The binder in this study covered a largely hydrophobic stretch of strands and loops on a CheW-like domain-containing protein from Spiribacter halobius, with polar and acidic side chains around the rim. All structures and outcomes here come from computer prediction, and none was measured at the bench.

Target sequence: MGAARSSKPMSDDASPVRSLLIPVSGEDILLPGAVVAEVTGYVEPEGDGSPDEGVIGTATWRGQRLPVAALTGLGEEGQREPGARARLVVLKGVSNHPELPYFGIVADDIPRPLSVQAQTIESLSHDDLPEGMLACVLANGEPAYIPDVEALEAKVHRALARESKVQG

Starting binder, 69 residues: QYLYALDESPSPDDEAFYLDNLPEMKRLLRLVFAGDRRDPAQGARQARRFDARFEAAFERFRRRRRARQ

Backbone model:
Amino acid sequence: MGAARSSKPMSDDASPVRSLLIPVSGEDILLPGAVVAEVTGYVEPEGDGSPDEGVIGTATWRGQRLPVAALTGLGEEGQREPGARARLVVLKGVSNHPELPYFGIVADDIPRPLSVQAQTIESLSHDDLPEGMLACVLANGEPAYIPDVEALEAKVHRALARESKVQG
Amino acid sequence: QYLYALDESPSPDDEAFYLDNLPEMKRLLRLVFAGDRRDPAQGARQARRFDARFEAAFERFRRRRRARQ
């Protein structure tokens, strides 16, 4: 394939990254819009989940079932028992697992759009990041964490594999 | 209710589904790490590290897709 590197003009690397600030457990996380499939109304996830892997339960979205996971490094209580303004944020899978094209996280409130540019983002300390976070930034004056979505996906995928073996 | 939706997203069975999200995640992390004013050399090293993770993840995607054919 290789086209991703060879087909991207140099100007694409300088362009802003369209992103969302997503409130989770009283913090903000920052993700590119391309990773987010949809922000929709919260519905309480069903089932017991997989607490060891941070999976809260299962939601129905666009006629399909998807797991809902906690960002465990930010504390799970508010994500398991969210307030009245909560949203379901549906993320895209990044590892081509056919059984896990999408998975959800729980936001405290409506995510906010943000265009990220070099002059509007500032790195903060990286040494004491919560589990599962890659960076801490100041984005348009607001502190936010950037989560490791590949690692989160891997936790969810392991939980699905364990359920299949146990029940299967 | 406010909804953020990516209209006309590719199918998960399509390579394009994965080509858009990983490169944008990489671009975001490069802006963060390459612009680290407190330790620019560390920021540059982290940006190169995430370039390598992106290439490895993308190659894993291609291997899985080839194996499924």

The binder's first helix lay across the target's Pro32, Val35, Val116 and Ile146, while its second reached the target's Leu134, Glu150 and Asn96. Each mutant was built on the running best, initially this starting design, and compared with it. Mutated positions always belong to the binder.

## Mutant 1: Glu15→Gly

Glu15, in the first helix, only grazed the target's Met1. Predicted affinity was essentially unchanged with glycine, and the starting design stayed. Gly15 made no lasting contact, suggesting that the glutamate had contributed little.

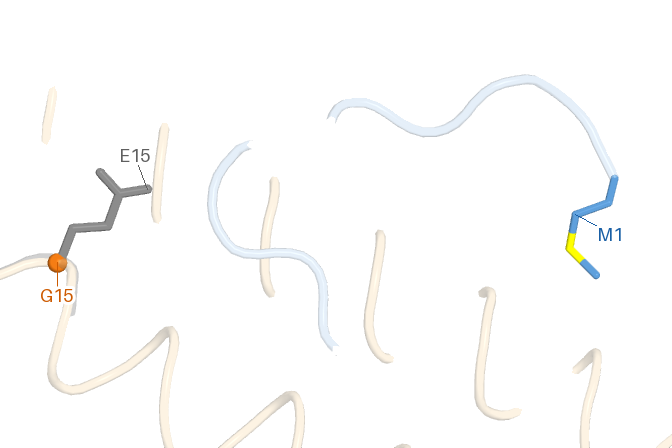
Glu15→Gly near the target's Met1, with the old side chain gray, the new one orange and target residues blue. Dashes in these pictures mark polar contacts in a single prediction; a bond that most other predictions lack is treated as absent in the text.

## Mutant 2: Tyr2→Phe + Asn21→Gln + Arg65→Val

Tyr2 rested on the target's Ile110, and Arg65 had no regular partner. In the first helix, Asn21 touched the target's Val35 and hydrogen-bonded to its Gly93 backbone. The modelled interface improved greatly, making this the running best.

Gln21 kept those contacts and also reached the target's Lys92 and Val94. Phe2 stayed on Ile110, and Val65 brushed the target's Asn96. Glutamine's extra length may have helped, but none of these mutations was tested alone.

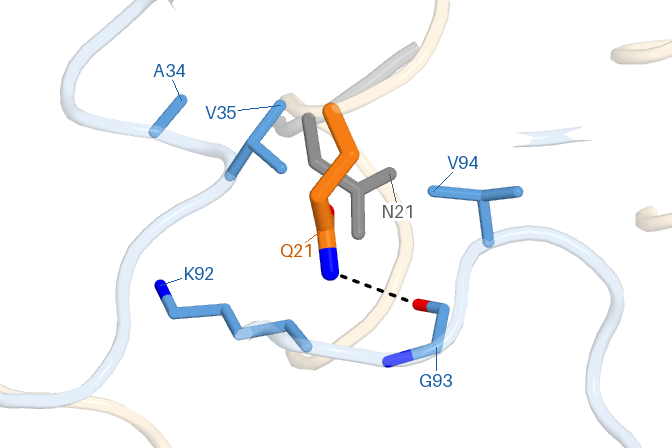
Asn21→Gln beside the target's Val35, Lys92, Gly93 and Val94.

## Mutant 3: Tyr4→Phe

Tyr4, on the binder's short strand, lay against the target's Leu20. Removing its hydroxyl was computed to be unfavorable, and the mutation was dropped. Phe4 touched the target's Gly33 and Val36 as well as Leu20, while the binder's Arg68 left the target's Asn96. These contacts offer no clear explanation.

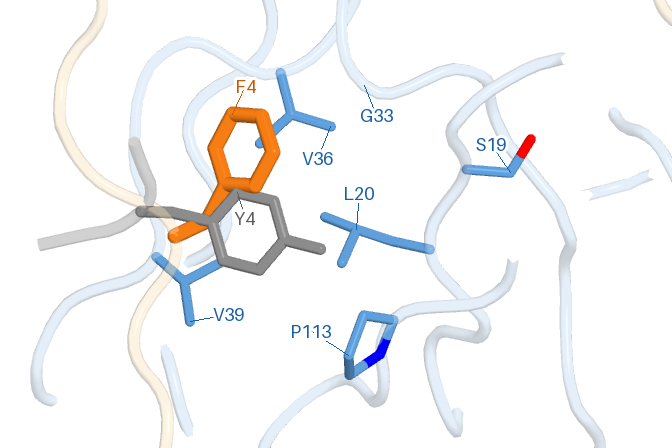
Tyr4→Phe among the target's Leu20, Gly33 and Val36.

## Mutant 4: Gln42→Leu

Gln42, in the second helix, had no consistent contact with the target. Predicted affinity fell sharply with leucine, so the running best stood. Leu42 met the target's His126, but the binder's Tyr18, Gln21 and Met25 each lost contact elsewhere. The local gain may have come at the cost of the first helix's fit.

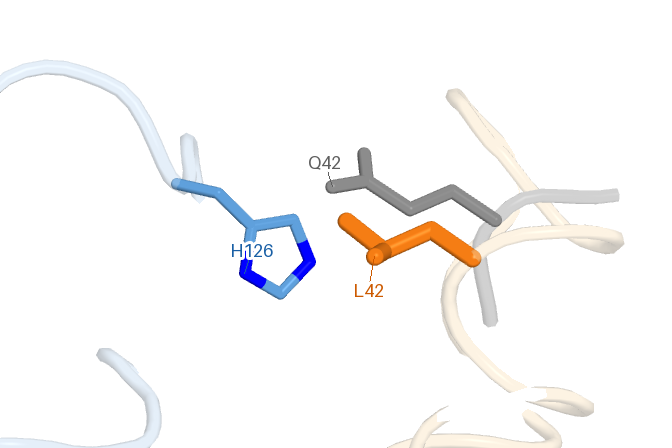
Gln42→Leu by the target's His126, with the old binder overlaid on the new pose.

## Mutant 5: Gln42→Leu + Gln46→Ile

Neither of these second-helix glutamines engaged the target reliably. The mutant was predicted to bind more weakly and was set aside. Neither replacement found a partner, and the salt bridge from the binder's Arg60 to the target's Glu150 disappeared. Leu42 had now featured in two setbacks, hinting that this position prefers a polar residue.

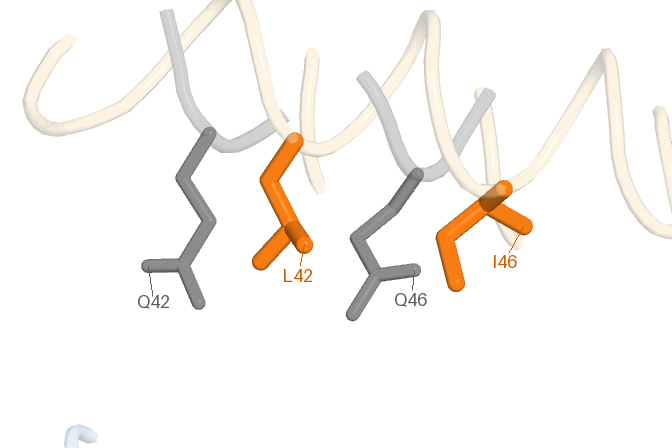
Gln42→Leu + Gln46→Ile, with the old binder overlaid on the new pose and no target residue near enough to draw.

## Mutant 6: Leu6→Val + Phe58→Ile

In the running best, neither Leu6 in the loop after the strand nor Phe58 in the second helix held a stable target contact. Predicted affinity rose, and both mutations were carried forward. Val6 formed a backbone hydrogen bond to the target's Arg62, while Ile58 remained out of contact. The loop may have settled better, though either mutation could be responsible.

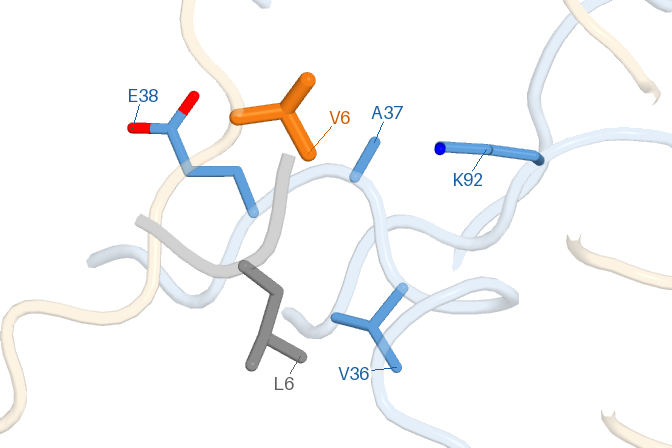
Leu6→Val near the target's Val36, Ala37 and Glu38, with the old binder overlaid on the new pose.

## Mutant 7: Gln21→Asp + Leu22→Phe + Phe33→Glu

All three sat in the first helix. Gln21 bonded to the target's Gly93 backbone, Leu22 touched its Val94, and Phe33 lay against its His126 and Ala135. The combination was computed to be highly unfavorable and was discarded. The binder could no longer be placed reliably. Plausible causes include putting acids against partly nonpolar surfaces and crowding Val94 with a ring.

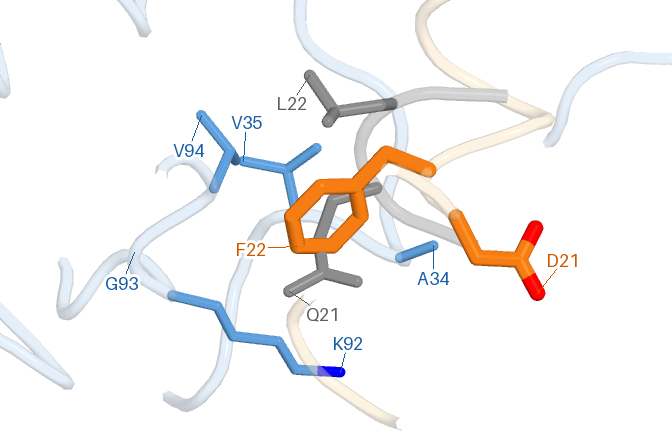
Gln21→Asp + Leu22→Phe near the target's Val35, Lys92, Gly93 and Val94.

## Mutant 8: Phe61→Val

Phe61, in the second helix, leaned on the target's Asn96. With valine the binder was predicted to bind more tightly, and it became the running best. Val61 touched both Ser95 and Asn96 of the target, and the binder's Tyr18 regained a hydrogen bond to Asn96. A smaller side chain probably let this polar loop nestle closer.

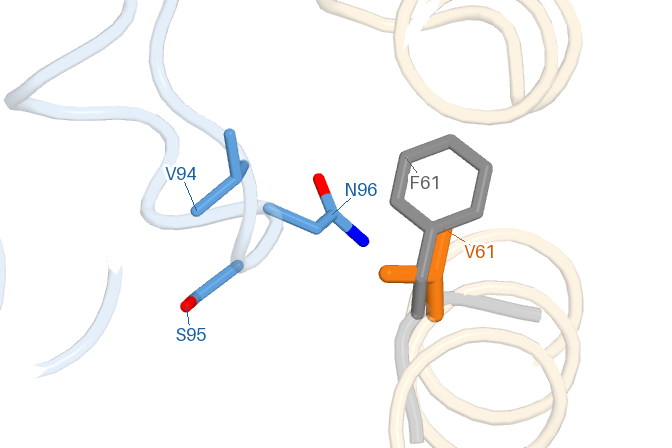
Phe61→Val beside the target's Val94, Ser95 and Asn96.

## Mutant 9: Tyr18→Phe

Tyr18, in the first helix, covered the target's Gly93, Val94 and Asn96, hydrogen-bonding to the last. The modelled interface neither improved nor deteriorated appreciably, and tyrosine stayed. Phe18 kept its ring against Gly93 and Asn96 without the hydrogen bond, so that bond appeared dispensable.

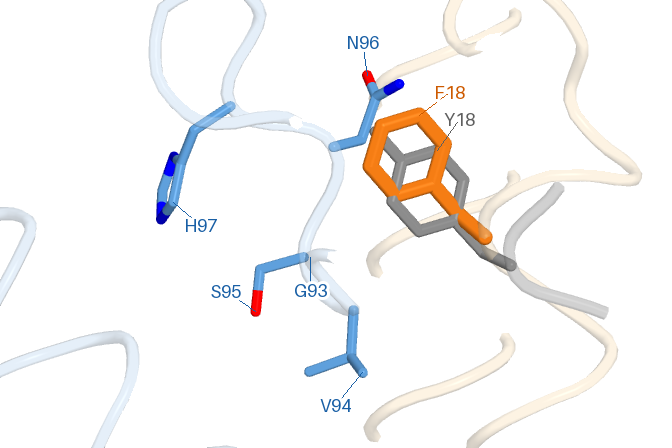
Tyr18→Phe along the target's loop from Gly93 to His97.

## Mutant 10: Phe17→Leu + Leu28→Lys + Leu31→Tyr

Along the first helix, Phe17 met the target's Lys92 and Tyr102, Leu28 sat among its Leu30, Pro32, Val116 and Ile146, and Leu31 covered its Val116, Gln117 and Ala118. The modelled interface deteriorated severely, and nothing was kept. No trustworthy binding position emerged. Burying lysine's charge in the hydrophobic center is the likeliest cause, although the other mutations may have contributed.

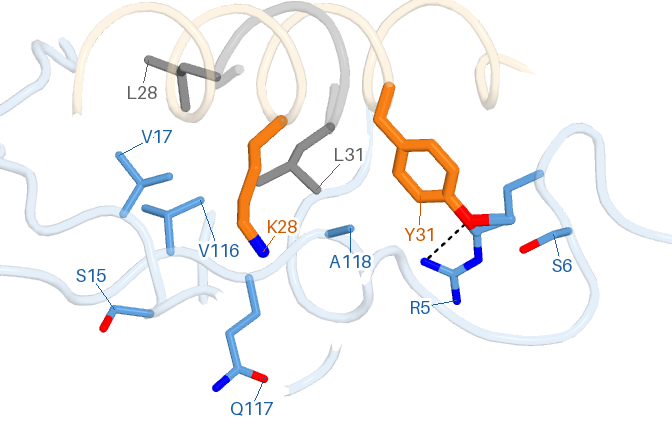
Leu28→Lys + Leu31→Tyr near the target's Val17, Val116, Gln117 and Ala118.

## Mutant 11: Met25→Leu + Ala34→Arg + Arg53→Ile

In the first helix, Met25 contacted the target's Pro32, Val35 and Val149, while Ala34 had no partner. Arg53, in the second, formed salt bridges with the target's Asp148 and Glu150. Predicted affinity fell steeply, leaving the running best in place. Leu25 preserved methionine's contacts, but neither Arg34 nor Ile53 engaged the target. The lost charge pairing seems the most likely cost.

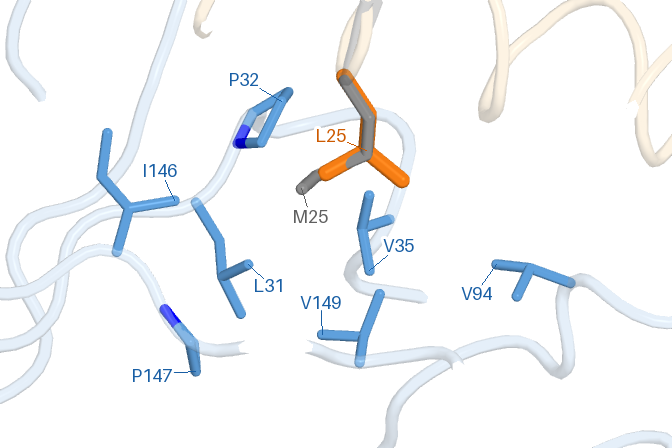
Met25→Leu among the target's Pro32, Val35 and Val149.

## Mutant 12: Leu22→Ala + Phe50→Asn

Leu22 now only skimmed the target's Val94, while Phe50, in the second helix, rested on its Leu134. This mutant was predicted to bind far more weakly and was not kept. Ala22 still skimmed Val94, but Asn50 lost Leu134. Removing that hydrophobic cover probably hurt, and either mutation might also have loosened the binder's own fold.

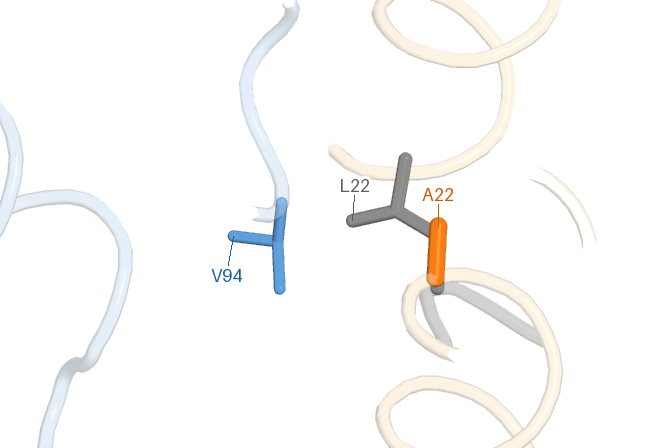
Leu22→Ala next to the target's Val94.

## Mutant 13: Asp20→Asn + Leu28→Val + Arg53→Glu

Asp20, in the first helix, brushed the target's Ala34. Leu28 filled the hydrophobic center, and Arg53 paired with the target's Asp148 and Glu150. The set was computed to be unfavorable and went no further.

Asn20 behaved like aspartate, but Val28 touched only the target's Val17, and Glu53 made no contact. Valine was probably too short, and glutamate ill-suited to an acidic patch, though their effects cannot be separated.

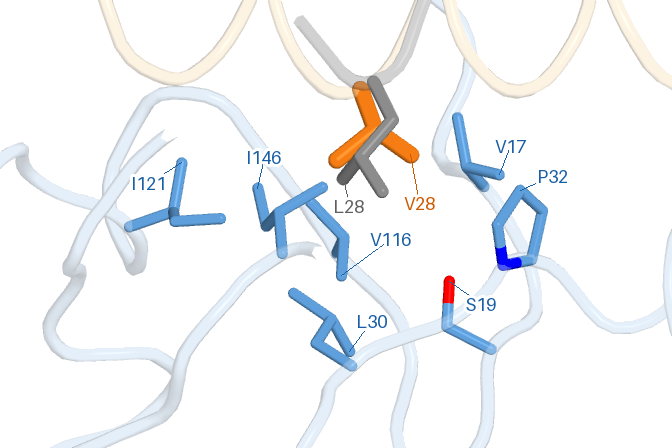
Leu28→Val amid the target's Val17, Leu30, Pro32, Val116 and Ile146.

## Mutant 14: Val6→Leu + Glu24→Ala

Val6 touched the target's Arg62, and Glu24, in the first helix, lay over its Pro32 and Ala34. Predicted affinity held about level, so the running best remained. Leu6 lightly met the target's Ala37, and Ala24 retained Pro32. Unless their effects cancelled, neither valine nor glutamate was essential here.

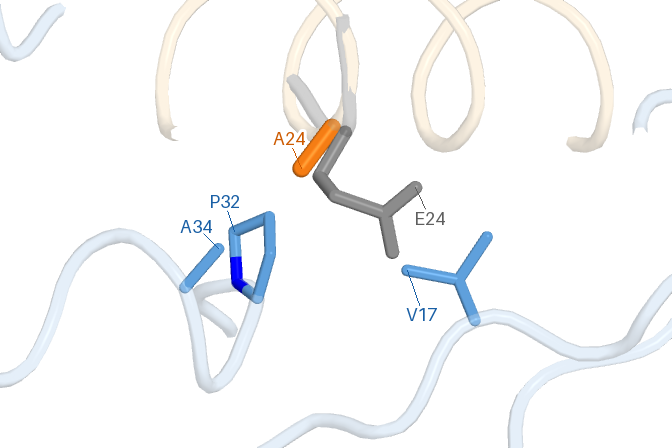
Glu24→Ala near the target's Val17, Pro32 and Ala34.

## Mutant 15: Ala57→Tyr

Ala57, in the second helix, scarcely reached the target's Glu150. With tyrosine the modelled interface deteriorated markedly, and alanine stayed. Tyr57 contacted the target's Val94, Ser95 and Glu150 and added hydrogen bonds, yet the binder's Tyr18 and Arg27 lost interactions. The rigid ring may have wedged the partners out of their preferred fit.

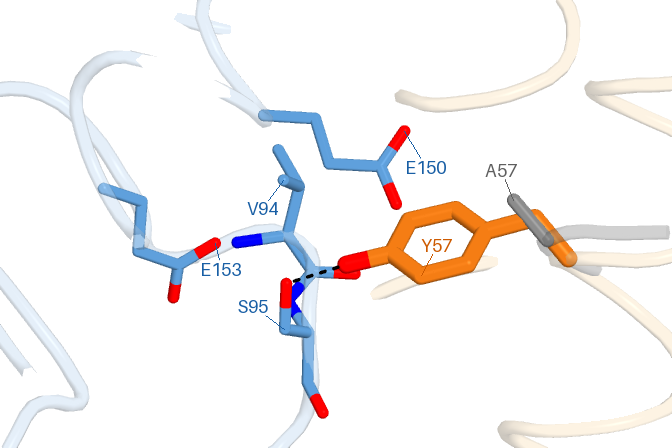
Ala57→Tyr among the target's Val94, Ser95, Glu150 and Glu153.

## Mutant 16: Gln46→Ile + Ala57→Met + Arg64→Glu

In the second helix, Gln46 lacked a partner, Ala57 grazed the target's Glu150, and Arg64 touched its Asn96 while bonding to its Ser95 backbone. The combination was computed to be favorable and became the running best.

Ile46 reached the target's His126, Met57 spanned Val94 and Glu150, and Glu64 stayed against Asn96. The binder's Asp7 also gained a salt bridge to the target's Arg62. Flexible methionine may have fitted where tyrosine could not, but the credit belongs to the set.

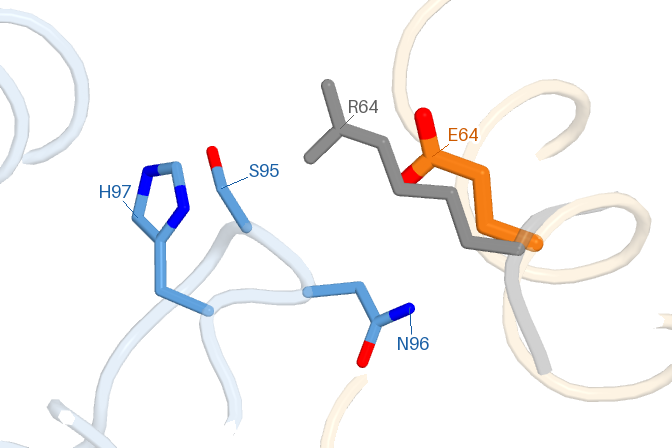
Arg64→Glu beside the target's Ser95, Asn96 and His97.

## Mutant 17: Arg27→Tyr + Arg38→Met

Both arginines hydrogen-bonded to the target's backbone: Arg27, in the first helix, at Ser15 and Pro16, and Arg38, in the loop between helices, at Ser123 and Leu124. Predicted affinity fell substantially, and both arginines were retained. Tyr27 kept only a contact with the target's Val17, Met38 came free, and the binder shifted. Those hydrogen bonds had probably helped to position it.

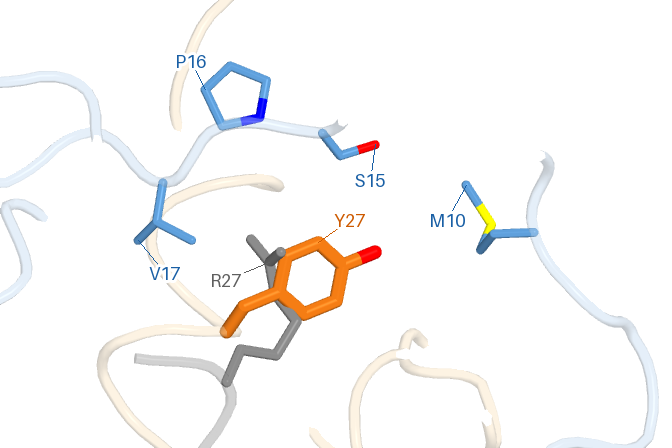
Arg27→Tyr near the target's Ser15, Pro16 and Val17.

## Mutant 18: Leu3→Ala + Met57→Gln

Leu3, on the strand, touched the target's Val39 and Ile110, while Met57 lay against its Val94 and Glu150. The mutant was predicted to bind about as tightly, and the running best was unchanged. Ala3 lost its contacts, but Gln57 stayed on Glu150 and hydrogen-bonded to the Val94 backbone. Position 57 seemed to accept a flexible chain, polar or not.

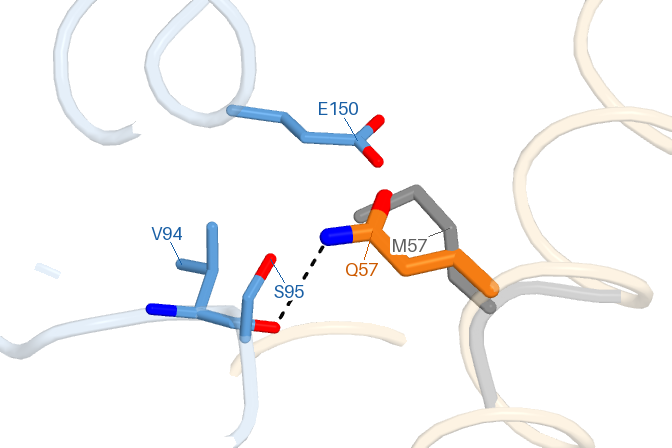
Met57→Gln among the target's Val94, Ser95 and Glu150.

## What the target wants

The best design overall was mutant 16, predicted to bind far more tightly than the start. It carried Tyr2→Phe + Leu6→Val + Asn21→Gln + Gln46→Ile + Ala57→Met + Phe58→Ile + Phe61→Val + Arg64→Glu + Arg65→Val.

Final sequence: QFLYAVDESPSPDDEAFYLDQLPEMKRLLRLVFAGDRRDPAQGARIARRFDARFEAMIERVRREVRARQ

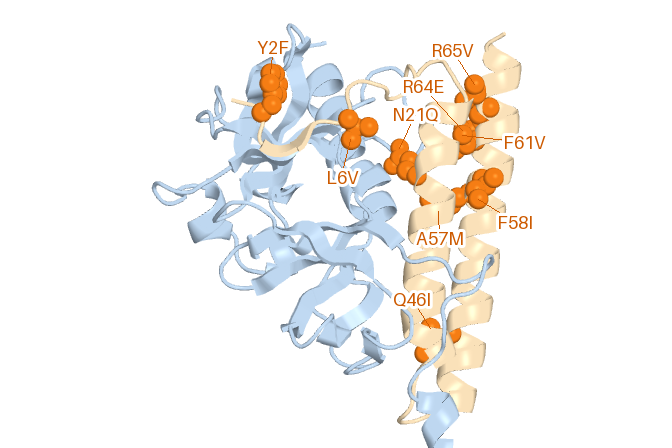
The final complex, with the target pale blue, the binder pale orange and side chains that differ from the start as orange spheres.

The predictions favor a hydrophobic face on the binder's first helix, built from Phe17, Met25, Leu28, Leu31, Val32 and Phe33, with Leu28 reaching the target's Leu30, Pro32, Val116 and Ile146. The binder's Phe50 extends that cover to the target's Leu134. Around the rim, they favor arginines at binder positions 27 and 38 for the target's backbone, and at 53 for its Asp148 and Glu150. Most of this evidence came from combined mutations, so individual contributions remain uncertain.

Along the target's Gly93 to Asn96 loop, the favored binder offers glutamine at 21, an aromatic ring at 18, a flexible chain at 57 and a compact valine at 61. The predictions argue against charges on the hydrophobic face, bulky rings at binder positions 57 and 61, leucine at 42 and removing the hydroxyl of the binder's Tyr4.